The target is a pH-inducible stress-response protein from Gammaproteobacteria, a putative kinase, and the sequence used here may be just one domain of it. The binding site spans one face of a helix, the mostly hydrophobic loop that follows it, and the neighbouring strands.

Target sequence: MAVSAKHDEFNHWWATEGDWVEEPNYRRNGMSGVQCVERNGKKLYVKRMTHHLFHSVRYPFGRPTIVREVAVIKELERAGVIVPKIVFGEAVKIEGEWRGNAVAGD

The starting design is a helical minibinder of 83 residues: QVYKLQAKFMASLSDVSQAKNDPGALEFLFVVALETVVADSKGLSPEERKENKEFAAEALKKAFADLNPELLEKVAKDFLKSN

Here is the predicted structure of the unmutated complex.
Amino acid sequence: MAVSAKHDEFNHWWATEGDWVEEPNYRRNGMSGVQCVERNGKKLYVKRMTHHLFHSVRYPFGRPTIVREVAVIKELERAGVIVPKIVFGEAVKIEGEWRGNAVAGD
Amino acid sequence: QVYKLQAKFMASLSDVSQAKNDPGALEFLFVVALETVVADSKGLSPEERKENKEFAAEALKKAFADLNPELLEKVAKDFLKSN
Repeated sequence: MAVSAKHDEFNHWWATEGDWVEEPNYRRNGMSGVQCVERNGKKLYVKRMTHHLFHSVRYPFGRPTIVREVAVIKELERAGVIVPKIVFGEAVKIEGEWRGNAVAGD
Repeated sequence: QVYKLQAKFMASLSDVSQAKNDPGALEFLFVVALETVVADSKGLSPEERKENKEFAAEALKKAFADLNPELLEKVAKDFLKSN
């Protein structure tokens, strides 16, 4: 399984800097925000968050809400709803902190 | 720009995910999510908009069924009637 490649890609997107289109929101010991970046003439949305967890049967110990956000958007796309295309969406725990990163295109 | 609406939609999904124990907040936030996802219906015909609205309501209801399925069913029904 190529799990290590996913971690490297997460770090790449996490380090990406663009223009904030949703300014960072700092609450409940975490942050979240959305940036617009340009790659090869194409605009992408890069959402970054820390901590803001949700709990579910699948994730009883919690995961960043971005995990559910990505899953919901993919389900909407599969159902034929017009939504942004998810290019990347992962959550990783680094040094005791949950981090979530999602990238969507037009 | 359209990406501000997309950011608003993702934020609404985040807020719904965290409203598990507050039925009033859940109802309000779920309506916001529904309204936001269908607002991105740019060049659709009236029939396509109706289909998109129906697909979105069903998909979001299922995606958050672990929170309060009876409440979300009611909200989705009311949402579909409101056009």

Binder helix 1 runs from the strands around target V34 and Y45 to the target helix at T65 and E69. Binder helix 3 covers target R68, V72 and L76 and the loop from G80 to I82. None of these binders has been made or assayed, so every structure and outcome is a prediction.

Trial 1 makes the swap N52->L in helix 3, and it is predicted to be very damaging. The asparagine hydrogen-bonds to the backbone of target I82. Leucine is about the same size but has no polar group, so losing that bond is the likely cost, although the variant cannot be placed reliably on the target.

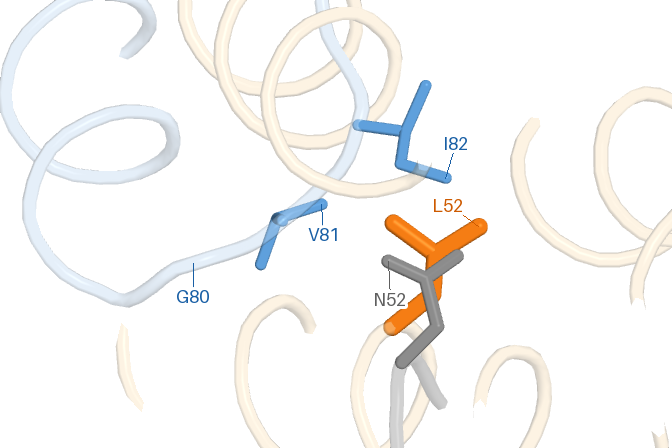
N52->L overlaid on the earlier pose near target G80, V81 and I82, with the old side chain gray, the new one orange and target residues blue. In every panel, a dashed line is a polar contact in that particular model; the description keeps to bonds found in a majority of the models.

Trial 2, L13->H in helix 1, comes out far behind the start in the prediction. L13 rests against target E69, V72 and I73, and the histidine variant has no trustworthy pose. A polar, rigid ring is presumably a poor match for this largely aliphatic patch.

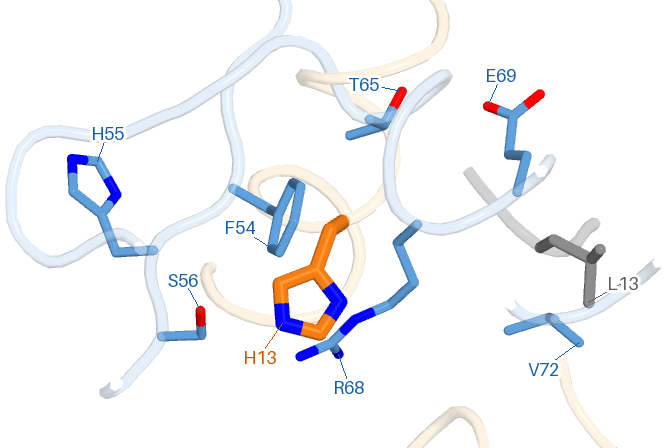
L13->H overlaid on the earlier pose, with target F54, T65, R68, E69 and V72.

With A7->I in trial 3, the design is much less likely to bind, by the model. This helix 1 alanine sits against target V34. The isoleucine's placement is uncertain, but I suspect the helix passes too close to the strand to accommodate a branched side chain.

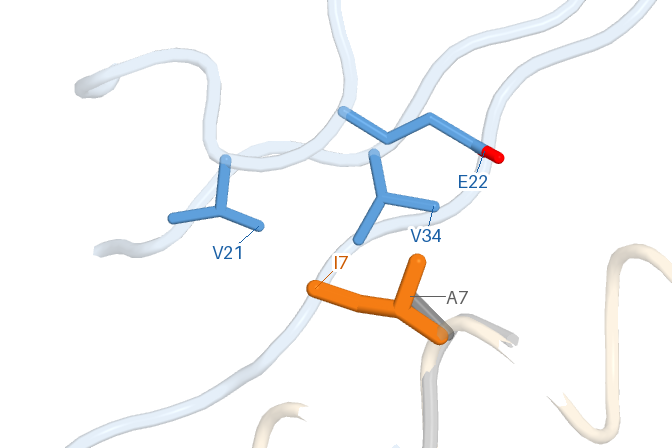
A7->I beside target V21, E22 and V34.

Trial 4 tries Y3->L near the start of helix 1, which is predicted to diminish binding. The tyrosine lies on target V21 and Y45. Leucine offers less surface, which may matter in this background, but without a dependable pose the contacts cannot settle the cause.

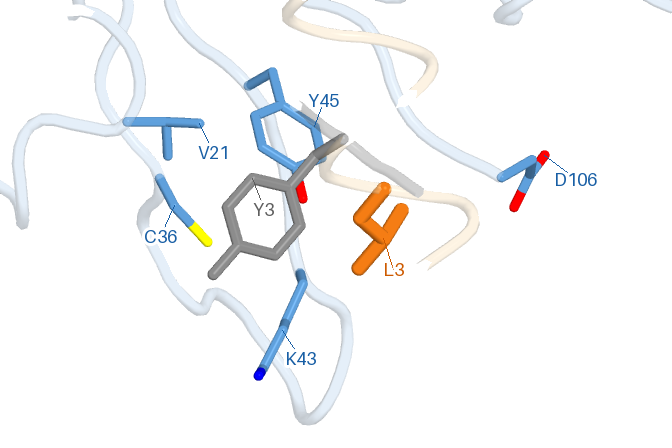
Y3->L with target V21, C36 and Y45.

Trial 5 introduces A59->V in helix 3 and comes out ahead in the prediction. Alanine touches only target L76, whereas valine also reaches E75, and its extra methyl groups plausibly fill space between the two helices. Binder S14 loses its hydrogen bond to target E69, and binder A63 its contact with target V72, apparently an acceptable price. V59 is carried forward.

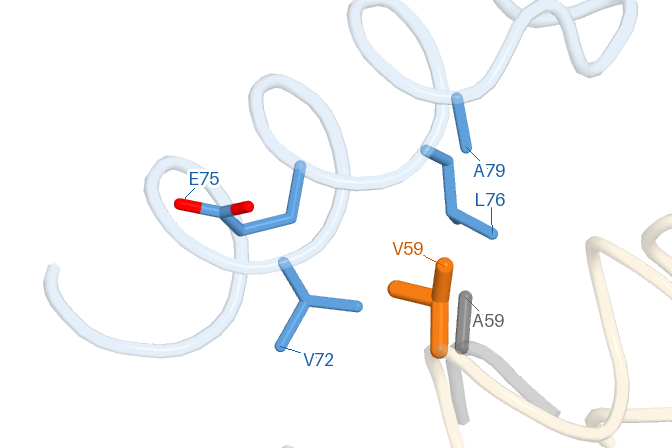
A59->V facing target V72, E75, L76 and A79.

In trial 6, F64->I is predicted to diminish binding sharply relative to the best design so far. The phenyl ring, further along helix 3, lies against target R68 and V72, and the variant finds no convincing pose. Isoleucine is hydrophobic too, but probably cannot replace a flat ring alongside an arginine.

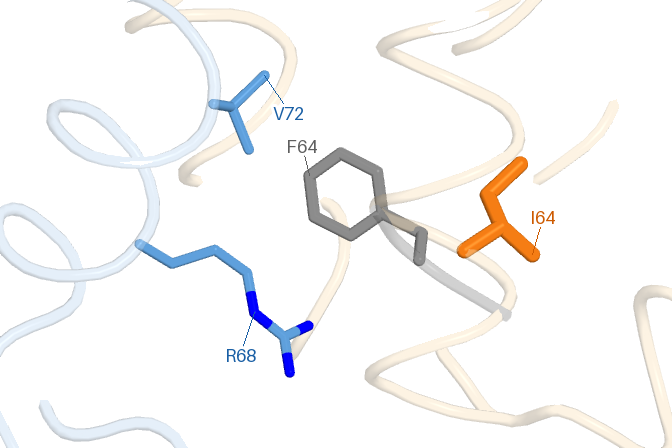
F64->I overlaid on the earlier pose, next to target R68 and V72.

Trial 7 moves to helix 2 with D40->F, which is predicted to boost binding. The aspartate has no consistent partner on the target. Phenylalanine settles onto target I82, V83 and P84, and binder S41 now meets I82 as well. Covering this nonpolar loop with a ring, where there was a charge that prefers water, is the likely benefit. The best design so far now has F40 and V59.

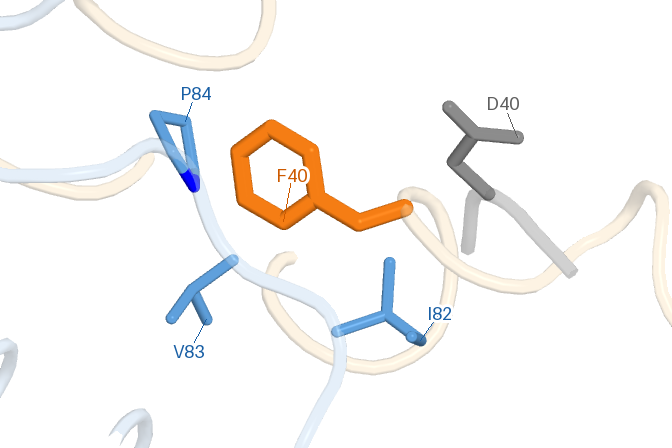
D40->F at target I82, V83 and P84.

Trial 8 changes the same position, F40->A, and falls far behind in the prediction. Alanine still touches target V83 and P84 but loses I82, and the binder shifts. Its T36, V37 and L44 pick up contacts on the loop, while its F9 leaves target L76 and its M10 leaves target K47 and E69. The ring's bulk seems to help set how the whole binder sits.

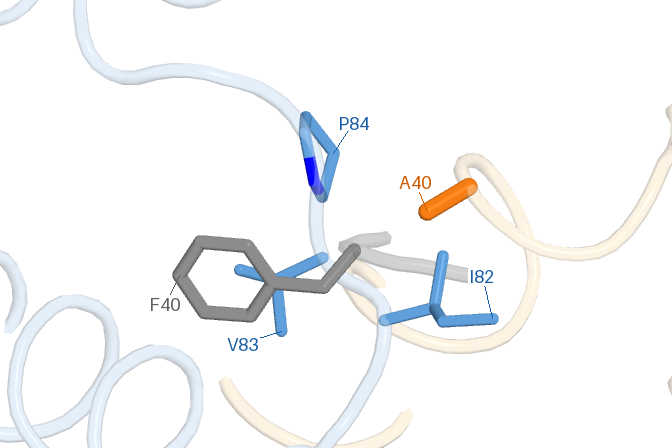
F40->A near target I82, V83 and P84, with the old binder overlaid on the new pose.

Trial 9, V2->L, is predicted to be tolerated, with essentially no change. Neither side chain holds a stable contact with the target from this end of helix 1, which fits the flat result. Binder M10 and S17 lose touch with target E69 and F54, respectively, at no evident cost. V2 stays.

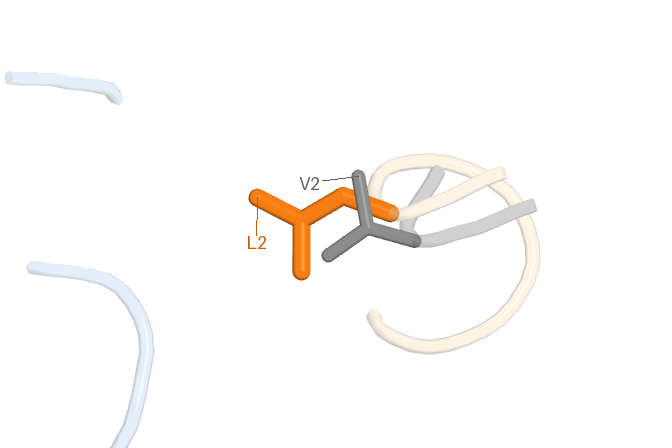
V2->L, with no target residue near enough to be drawn.

Trial 10 tests F64->M, and the design is far less likely to bind, by the model. No reliable pose emerges to show what replaces the ring's contacts with target R68 and V72. Methionine is flexible and unbranched, so isoleucine's branching is unlikely to be the whole explanation for trial 6. Both variants lack the ring.

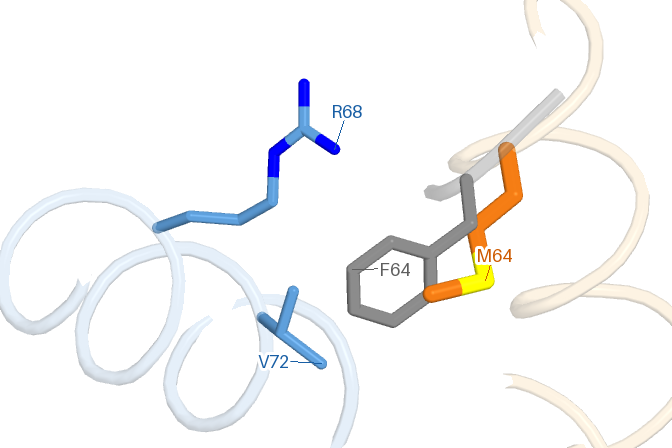
F64->M overlaid on the earlier pose, beside target R68 and V72.

In trial 11, N52->I is predicted to be severely damaging. In the best design so far, N52 nestles against target V81 and I82 and bonds to the I82 backbone. Isoleucine only grazes V81, and helix 1 rearranges its contacts, with binder A7 leaving target V34 and binder F9 trading target L76 for P84. Together with the leucine result, this suggests that the loop's backbone needs a polar partner here, however greasy its side chains look.

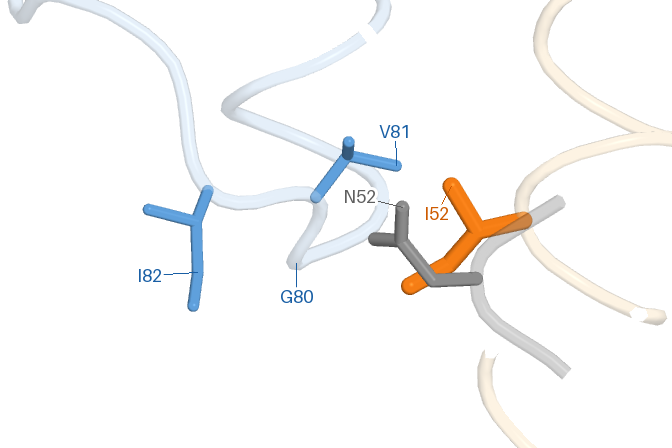
N52->I against target G80, V81 and I82.

Trial 12 combines Y3->L, Q6->W and A63->Q, and the set is predicted to be advantageous. Q6 touches target Y45 and P84. The tryptophan keeps both and adds V34, K47, A102 and A104, spreading its broad ring across the strands. L3 retains the tyrosine's contacts with target V21 and Y45 and adds C36, while binder V2 now reaches Y45. On helix 3, Q63 lies against target V72 and extends to E75, beyond alanine's reach.

W6 shows the biggest change in contacts, but no variant isolates it, so the credit belongs to the group. Y3->L alone comes out behind in trial 4, so here it either suits its new neighbours or is outweighed by the other swaps. All three are carried forward.

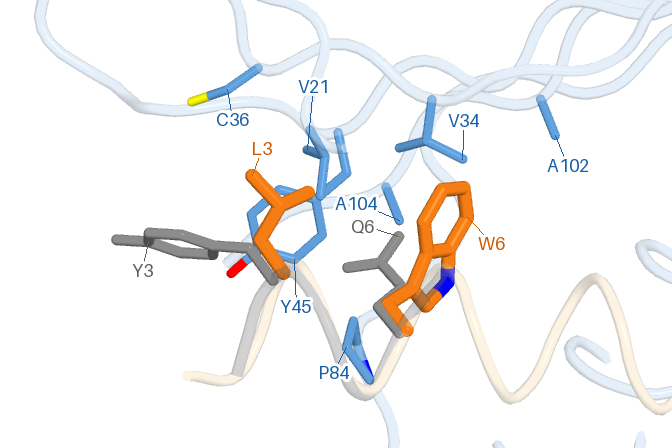
Q6->W and Y3->L among target V21, V34, C36, Y45, P84, A102 and A104.

Trial 13 combines M10->Y, Q63->Y and F64->Y, and comes out far behind the best design so far in the prediction. Beforehand, M10 on helix 1 lies among target K47, E69 and I73, Q63 meets target V72 and E75, and F64 meets target R68 and V72. The variant cannot be positioned with confidence. Added bulk or a buried hydroxyl could be responsible, but this trial cannot say at which position.

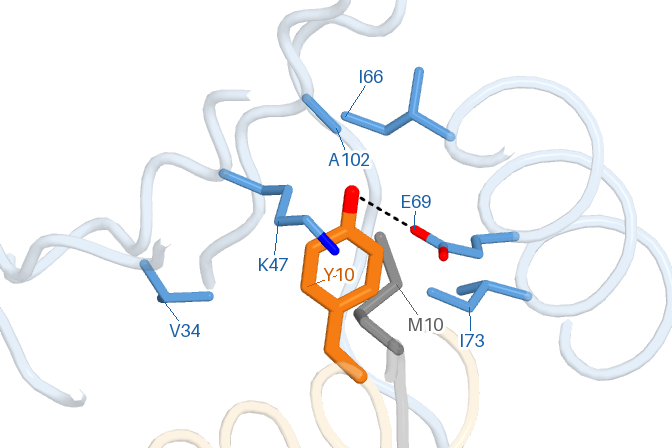
M10->Y with target V34, K47, I66, E69, I73 and A102.

Trial 14, F64->V, is predicted to diminish binding greatly. Again there is no credible pose, and valine is probably too short to span target R68 and V72 as the ring does. Isoleucine, methionine and valine all fare badly here, which argues that phenylalanine's size and shape matter beyond its hydrophobicity.

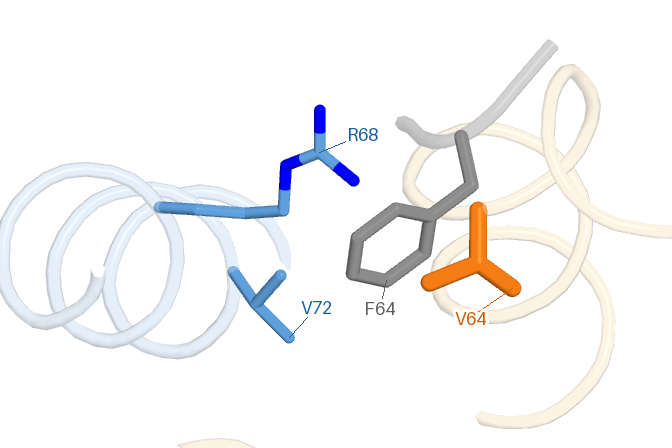
F64->V beside target R68 and V72.

With F40->R in trial 15, the design is much less likely to bind, by the model. Arginine merely brushes target I82, V83 and P84, where phenylalanine sits snugly. Binder W6 also loses target K47 and A102, and binder V2 loses target Y45. With aspartate, alanine and arginine all behind phenylalanine, this loop appears to want a partner that is both large and nonpolar.

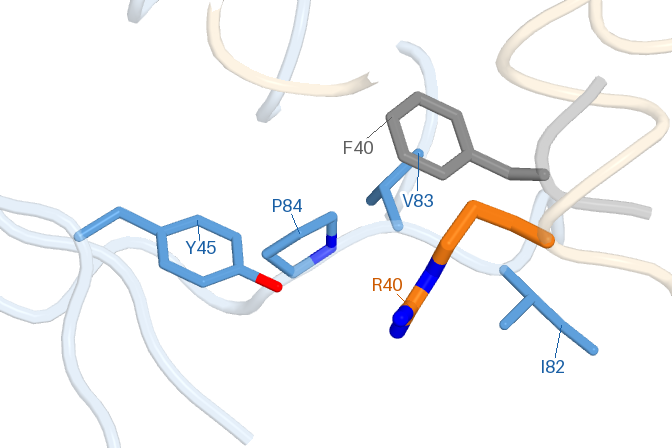
F40->R near target Y45, I82, V83 and P84.

Trial 16 makes M10->Y on its own, and it is predicted to be highly damaging. Tyrosine keeps target K47 and I73 but loses E69. One turn away, binder W6 gives up target V34 and K47 and picks up G105, and binder V2 leaves target Y45. The rigid ring may crowd the tryptophan where a flexible methionine fits beside it. This swap could be enough to explain trial 13, though that does not clear the other two tyrosines.

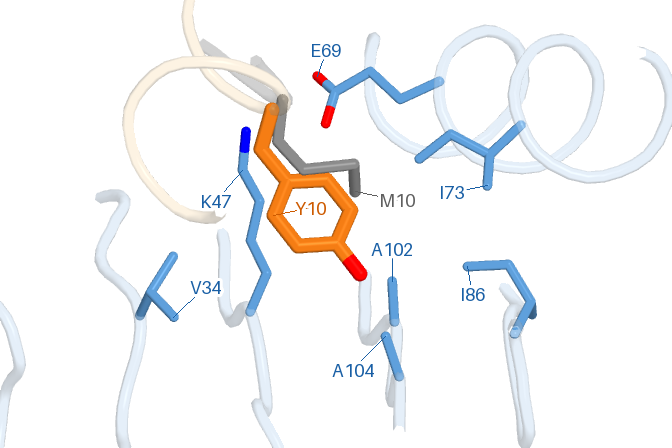
M10->Y among target V34, K47, E69, I73, A102 and A104.

The best design overall is the one from trial 12. It carries Y3->L, Q6->W, D40->F, A59->V and A63->Q, and comes out far ahead of the start in the prediction, with a confidently modelled interface.

Final sequence: QVLKLWAKFMASLSDVSQAKNDPGALEFLFVVALETVVAFSKGLSPEERKENKEFAAEVLKKQFADLNPELLEKVAKDFLKSN

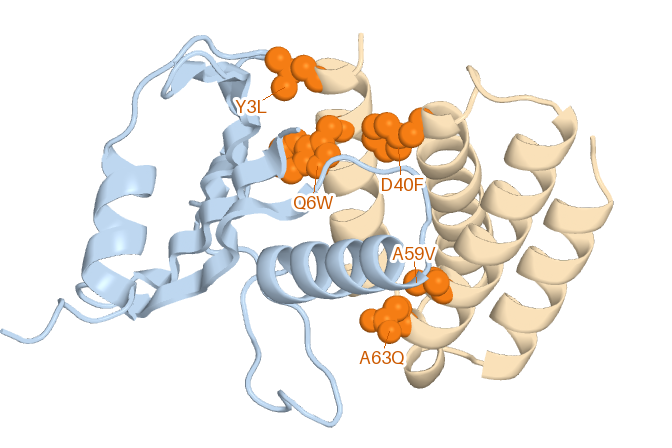
The final complex, with the target pale blue, the binder pale orange and the side chains that differ from the start as orange spheres.

For this target, the predictions favor closely fitted hydrophobic surfaces with a few polar anchors. On binder helix 1, that means a small A7 against target V34, a flexible M10 between target K47 and I73, and an aliphatic L13 against target V72. L3 and W6 over the strands are favored as a set with Q63 on helix 3. The target loop from V81 to P84 is best served by a large nonpolar ring at binder position 40 and a backbone hydrogen bond from binder N52. Along the target helix, the predictions favor binder V59 at target E75 and L76, and binder F64 at target R68 and V72. The final model also keeps hydrogen bonds from binder S14 and Q18 to target T65 and the L53 backbone, and a salt bridge from binder D66 to target R68, though no trial swaps those residues.

The predictions argue against a bulky branched residue at binder position 7, tyrosine at 10, histidine at 13, a small or charged residue at 40, and aliphatic replacements for either N52 or F64.